The target is a TerB family tellurite resistance protein from Flavobacterium.

Target sequence: MKYNFETLEEVLTAVMNSNFNRNFTSIIAMAYIFEEDDSILFNEENFKGLGFLFDFFNLEQFDLSDQEFKEIITNLLSLKGKINIVEIKKILYHKQLKLYEEKFNGNLISNETYKILLGKILE

Starting nanobody, numbered sequentially along the chain: QVQLVESGGGLVQAGGSLRLSCAASGYVESLGYMGWYRQAPGKERELVAGILLGDDATYYADSVKGRFTISRDNAKNTVYLQMNSLKPEDTAVYYCAAGEPGRRRPDYWGQGTQVTVSS

Predicted starting complex, target first:
């Protein structure tokens, strides 16, 4: 199997076309991180600063279901190649960010604590 | 932020085994992957093995496939490199490395541990 990825949309489309196969997704992440799989190529100029692959491929650390995984891929596809690491992180960490917002709006955490918690995710 | 400490290096006869450990401390929740690199005298540092912390998927350099195994503790703070069937060509300083999600190159490196394989 050969891939020559030029854009975020191409990577996400390949994951979608694999029927959201997490093993295939991990192979893509390993190729990006370690540069050791010549069956998968990345255009480095178009992928500068694309941390989304690691964030995306680390979603299991948040105990996501297969349905939640599909949802995240679909939401990332809505970016249509407009890559901003903060926007990608907001999609990847949506559940945790929503929990913090609810605690803040409910006066369970201070504004200072809320800003600290957001920084741990988005910075 | 994150500190990495290697242990387990030493002198071993060809055909022998060693197990390297890398203990991570600090804000380890920020890590997306860890790996082992090595540098032999007069050579560039090269990747040996890597592991994605999200799903424990592993990667190995061709020169070590079938002989080395990367794994981690269920506590998620320690990564191991089991090195079997060691060859003199495996002699190097071995470095533990880790990176945050979205970073291609590791942000954090250990001090290194010497592995010497005698014939």
């Amino acid at each position: 199997m050969k891939y020559n990825f030029e854009t975020l949309e191409e990577v996400l489309t390949a994951v979608m076309n694999s029927n959201f196969n997490r093993n295939f997704t991990s192979i893509i992440a390993m190729a990006y991180i370690f540069e050791e799989d010549d069956s998968i190529l990345f255009n480095e100029e178009n992928f500068k600063g694309l941390g989304f692959l690691f964030d995306f491929f680390n979603l299991e650390q948040f105990d996501l279901s297969d349905q939640e995984f599909k949802e995240i891929i679909t939401n990332l596809l809505s970016l249509k190649g407009k890559i901003n690491i903060v926007e990608i992180k907001k999609i990847l960490y949506h559940k945790q960010l929503k929990l913090y917002e609810e605690k803040f709006n409910g006066n369970l955490i201070s504004n200072e604590t809320y800003k600290i918690l957001l920084g741990k995710i988005l910075e | 932020q994150v500190q990495l400490v290697e242990s387990g290096g030493g002198l071993v006869q060809a055909g022998g085994s060693l197990r390297l450990s890398c203990a991570a401390s600090g804000y380890v929740e920020s890590l997306g992957y860890m790996g082992w690199y090595r540098q032999a005298p007069g050579k560039e540092r090269e990747l040996v093995a890597g592991i994605l912390l999200g799903d424990d998927a592993t990667y190995y350099a061709d020169s070590v496939k079938g002989r080395f195994t990367i794994s981690r503790d269920n506590a998620k703070n320690t990564v191991y490199l089991q090195m079997n069937s060691l060859k003199p060509e495996d002699t190097a300083v071995y470095y533990c490395a880790a990176g945050e999600p979205g970073r291609r190159r590791p942000d954090y490196w250990g001090q290194g541990t010497q592995v010497t394989v005698s014939s």

Every structure and binding outcome here is computed, and none has been measured.

## Round 1

What happens with Y27→W and Y33→H in CDR1, plus G54→D in CDR2? Y33 packs against target I33 and F34, while Y27 and G54 only graze target K120 and N58, respectively.

Prediction: The modelled interaction gets weaker, and the starting design remains the incumbent, or best so far. No reliable pose emerges, so no single substitution can be blamed.

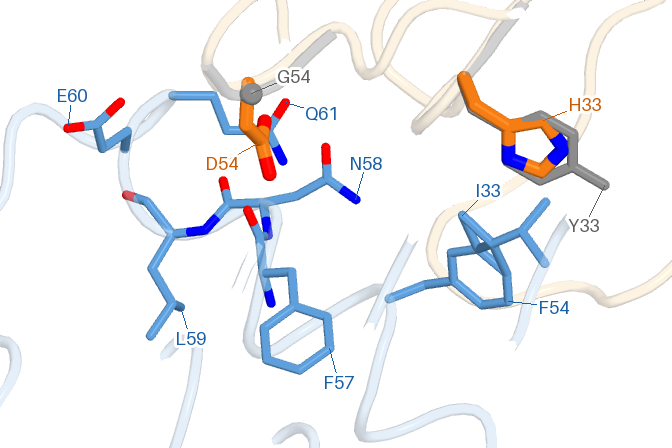
Y33→H and G54→D overlaid on the starting pose near target I33 and N58, with old side chains gray, new ones orange and target residues blue. Only one of the repeated predictions is pictured each time, with dashes for its possible hydrogen bonds; the text goes by what most predictions agree on, which may be fewer bonds.

## Round 2

CDR2's D56 has no steady partner, and CDR3's P101 rests on target D55. How do D56→G and P101→F fare?

Prediction: The pair is predicted to impair binding. The pose is uncertain, though losing proline and adding glycine could loosen both loops.

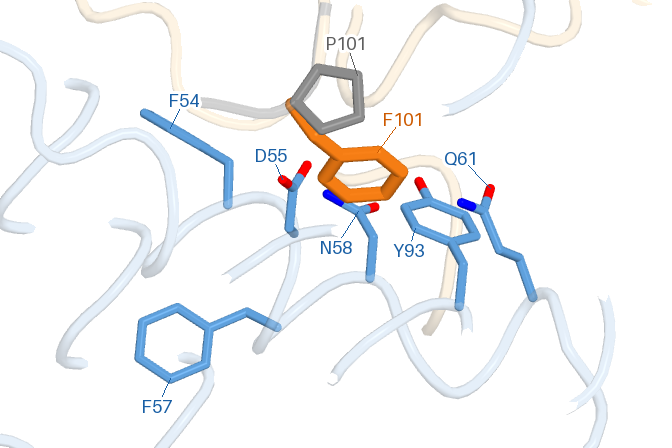
P101→F overlaid on the starting pose near target F54, D55 and N58.

## Round 3

Is there room for G50→V in CDR2 and G102→L in CDR3? G50 brushes target F34, and G102 brushes target G51 and D55.

Prediction: This is a poorer predicted binder, with no dependable pose. Glycine fits where branched side chains cannot, so crowding is plausible.

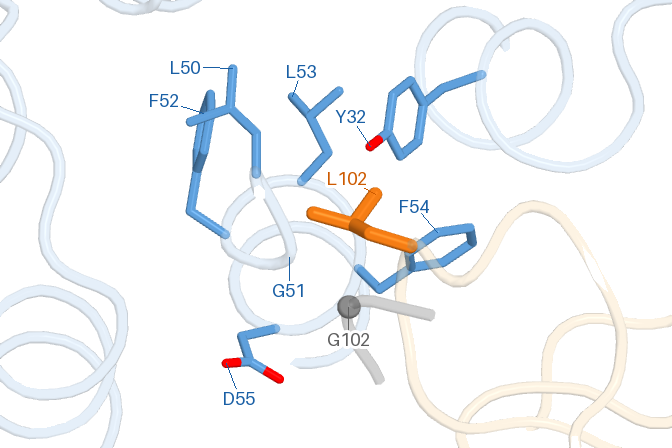
G102→L overlaid on the starting pose near target G51 and D55.

## Round 4

What about G32→T and Y33→L in CDR1, with L53→N in CDR2? Only Y33 has steady contacts, with target I33 and F34.

Prediction: The variant underperforms in silico and finds no convincing pose. Leucine may replace a flat ring poorly, but its effect is not isolated.

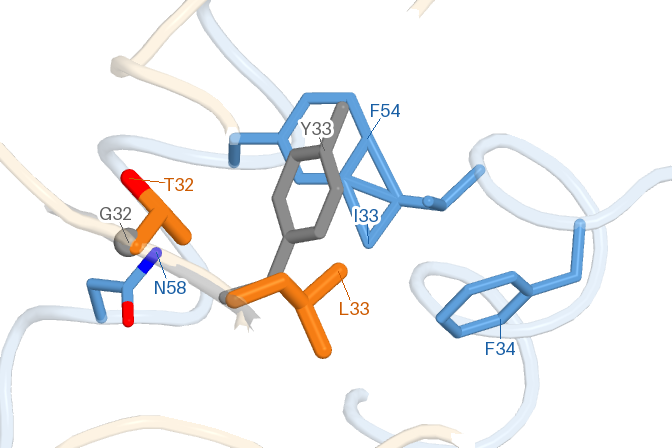
Y33→L and G32→T overlaid on the starting pose near target I33 and F34.

## Round 5

Y33 covers target I33 and F34, CDR2's Y59 meets target F34 and E36, and G102 skims target G51 and D55. Where do Y33→G, Y59→D and G102→K lead?

Prediction: They bring a predicted loss and an unresolved pose. Removing both rings probably sacrifices packing, and aspartate could repel target E36.

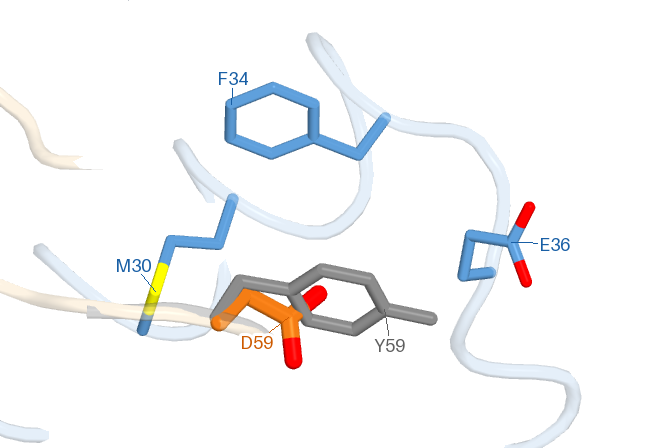
Y59→D overlaid on the starting pose near target M30, F34 and E36.

## Round 6

CDR1's L31 grazes target Q61, and CDR2's A57 sits against target M30. What follows from L31→V and A57→L?

Prediction: Modelled binding weakens, again without a trustworthy pose. Leucine might be too large for alanine's place.

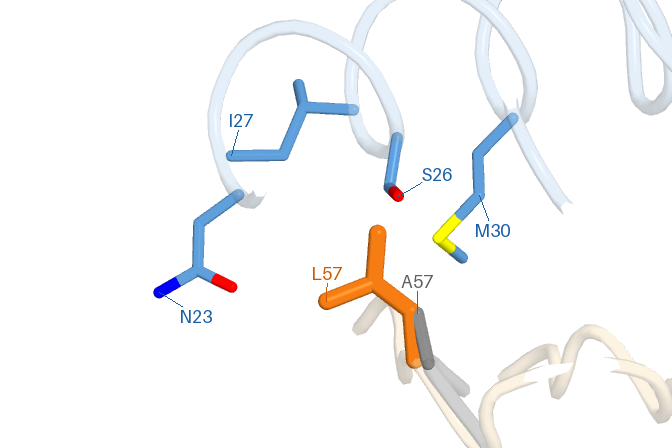
A57→L near target S26, I27 and M30.

## Round 7

Neither S30 in CDR1 nor R103 in CDR3 holds a steady contact. Do S30→Y and R103→S matter?

Prediction: The modelled interaction gets stronger, and this becomes the incumbent. Y30 packs against target L117 and K120, S103 grazes target I33, and binder R104 loses its salt bridge to target E44. Tyrosine may help by covering leucine and lysine's hydrocarbon stem, though serine could also contribute.

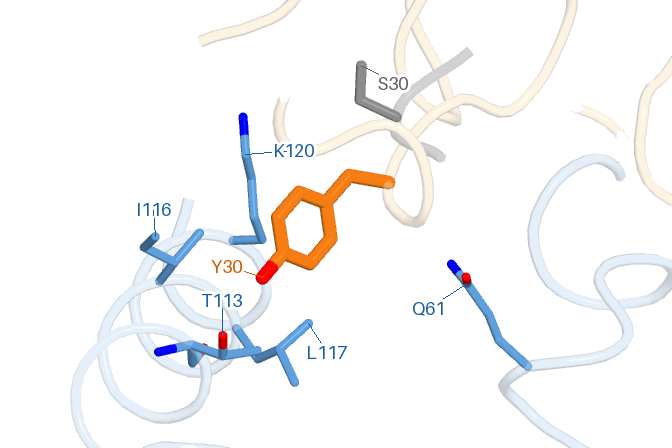
S30→Y near target L117 and K120.

## Round 8

In the incumbent, Y27 lies against target I116, and G102's backbone hydrogen-bonds to target D55. What do Y27→E and G102→F do?

Prediction: The predicted loss is large, and no credible pose remains. Glutamate suits a greasy neighbour poorly, and phenylalanine may push the CDR3 backbone away from its partner.

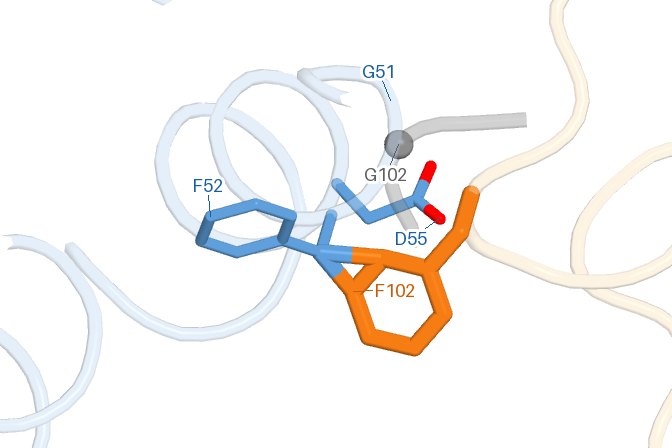
G102→F near target G51, F52 and D55.

## Round 9

Y33 still packs on target I33 and F34, and G50 lightly touches that F34. How does the design respond to Y33→L and G50→L?

Prediction: It is a far poorer predicted binder, lacking a reliable pose. Each position has now taken an aliphatic side chain in two losing variants, suggesting that shape matters here beyond hydrophobicity.

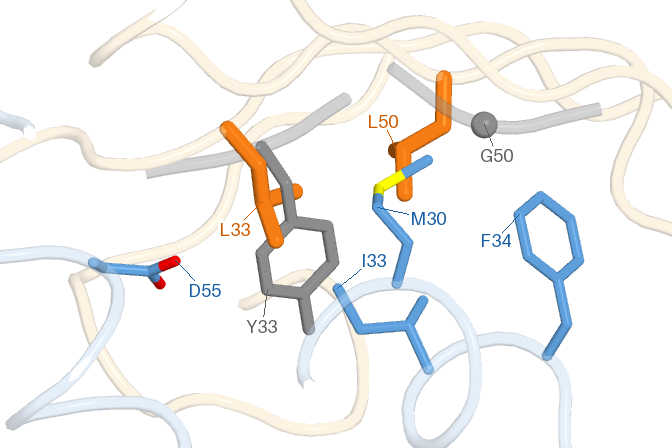
Y33→L and G50→L near target M30, I33 and F34.

## Round 10

Y27 contacts target I116, Y33 target I33 and F34, and Y59 target F34. What if all three tyrosines go, through Y27→M, Y33→H and Y59→L?

Prediction: The trio outperforms in silico and is carried forward. M27 reaches target I116 and L117, H33 keeps tyrosine's partners, and binder L59 packs on target M30 and E36. Binder R104 regains its bridge to target E44, while binder E29 loses a backbone hydrogen bond to target Q61.

Flexible methionine and compact leucine may fit their nonpolar neighbours better. Histidine preserves a flat ring, and its presence here suggests it need not have caused the loss in round 1.

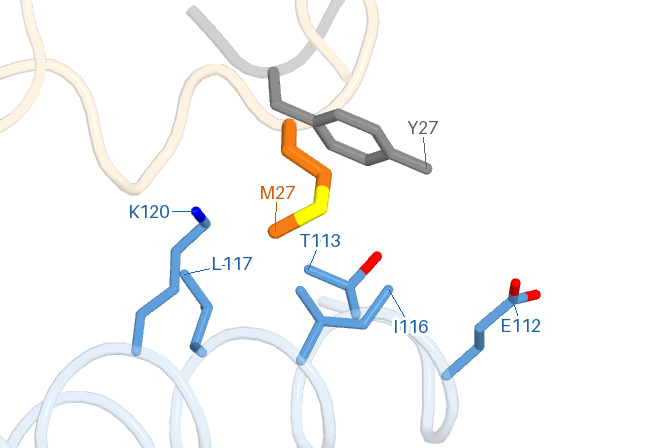
Y27→M near target I116 and L117.

## Round 11

P101 rests on target D55, which G32 just touches, and CDR3's R105 grazes target E35. What comes of G32→A, P101→F and R105→G?

Prediction: A predicted gain makes this the incumbent. F101 nestles among target F52, D55, F56, L59, F62 and L92, and A32 packs on target D55. G105 forms a backbone-to-backbone hydrogen bond with target I33, which binder R104 now also contacts.

Filling an aromatic, hydrophobic pocket is an appealing explanation. Yet P101→F also appeared in the loss of round 2, so any benefit seems to depend on its surroundings.

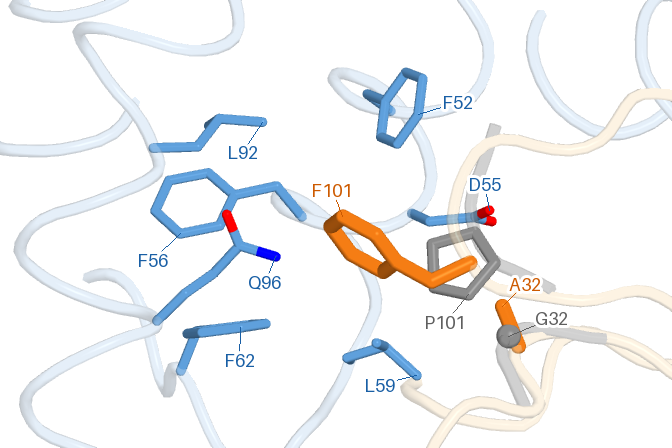
P101→F and G32→A near target F52, D55, F56, L59, F62 and L92.

## Round 12

Binder A57 and L59 both contact target M30, and the leucine also meets target E36. How do A57→F and L59→F compare?

Prediction: They are predicted to impair binding. F57 adds target S26 and I27 to its partners, and F59 keeps leucine's. Touching more residues need not mean fitting better, and two rings may crowd this surface.

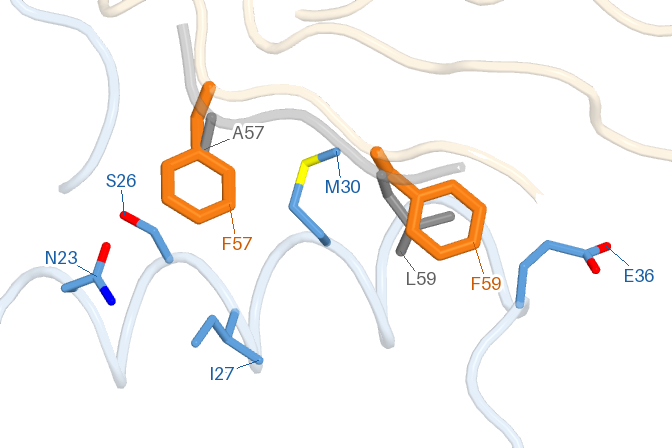
A57→F and L59→F near target S26, I27, M30 and E36.

## Round 13

In CDR2, D56 has no steady contact and T58 merely brushes target M30. What is the effect of D56→G and T58→S?

Prediction: The modelled interaction strengthens, and both substitutions are kept. Their own contacts are unchanged, but binder L52 gains packing on target S26, while binder D55 and the G54 backbone gain hydrogen bonds to target N58. Smaller residues may let the loop settle. D56→G, also present in round 2, thus fares differently in a different setting.

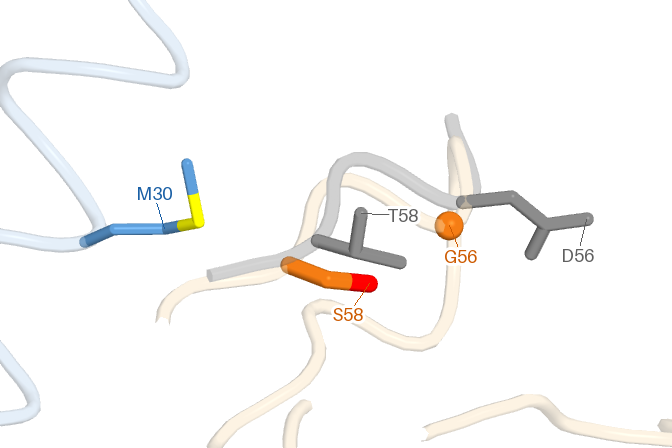
T58→S and D56→G near target M30.

## Round 14

Y30 lies on target K120, CDR2's I51 grazes target F34, and A57 packs on target M30. What changes with Y30→K, I51→L and A57→S?

Prediction: The result is a predicted loss, so the incumbent stands. K30 has no steady contact, while L51 and S57 keep the old ones. Losing the ring and placing a positive charge near target K120 may be responsible.

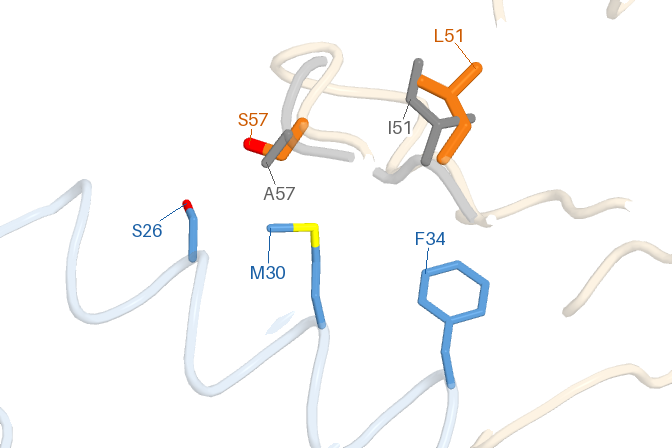
A57→S and I51→L near target S26, M30 and F34.

## Round 15

M27 contacts target I116 and L117, while I51 and L53 skim target F34 and N58, respectively. How do M27→I, I51→Y and L53→Y perform?

Prediction: They underperform in silico. I27 adds target T113, and both tyrosines remain marginal. Binder E29, L59 and F101 gain packing on target L117, F34 and Q96, respectively, but the CDR2 contacts won in round 13 vanish. The bulky tyrosines may have shifted that loop.

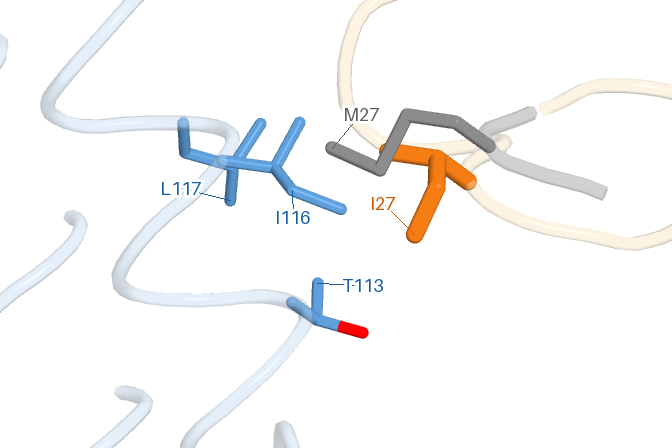
M27→I near target T113, I116 and L117.

## What the target wants

The best design is that of round 13, which carries the substitutions of rounds 7, 10, 11 and 13. It is a far better predicted binder than the start, with a confidently modelled interface.

Its sequence: QVQLVESGGGLVQAGGSLRLSCAASGMVEYLAHMGWYRQAPGKERELVAGILLGDGASLYADSVKGRFTISRDNAKNTVYLQMNSLKPEDTAVYYCAAGEFGSRGPDYWGQGTQVTVSS

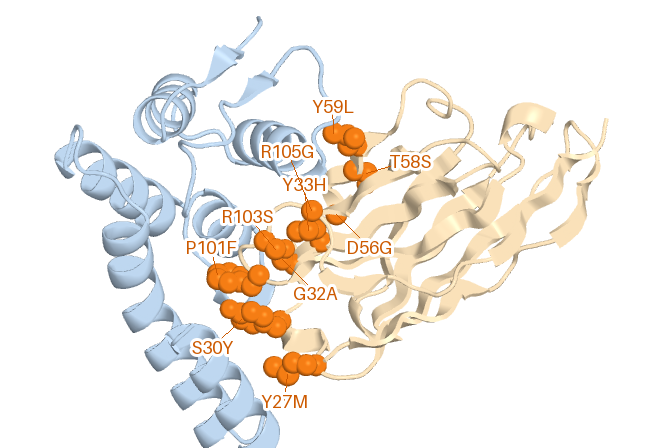
The final complex, with the target pale blue, the binder pale orange and side chains that differ from the start as orange spheres.

The predictions favor nonpolar packing at several sites, although no substitution was tested alone. In CDR1, that means flexible M27 on target I116 and L117, aromatic Y30 on target K120, small A32 on target D55, and a flat ring at position 33 on target I33 and F34. CDR3 places F101 in the pocket lined by target F52, F56, L59, F62 and L92. Binder L52, A57 and L59 cover target M30, and framework L47 meets target F34 and E36.

Polar contacts complete the modelled interface. Binder D55 hydrogen-bonds to target S26 and N58, E100 pairs with target K120, and R104 with target E35. Binder glycines 54, 102 and 105 offer their backbones to target N58, D55 and I33, respectively.

On the binder, the predictions argue against side chains at positions 50 and 102, leucine or glycine at 33, charge at 27, 30 or 59, and added bulk in CDR2, where small residues at 56 to 58 fare best.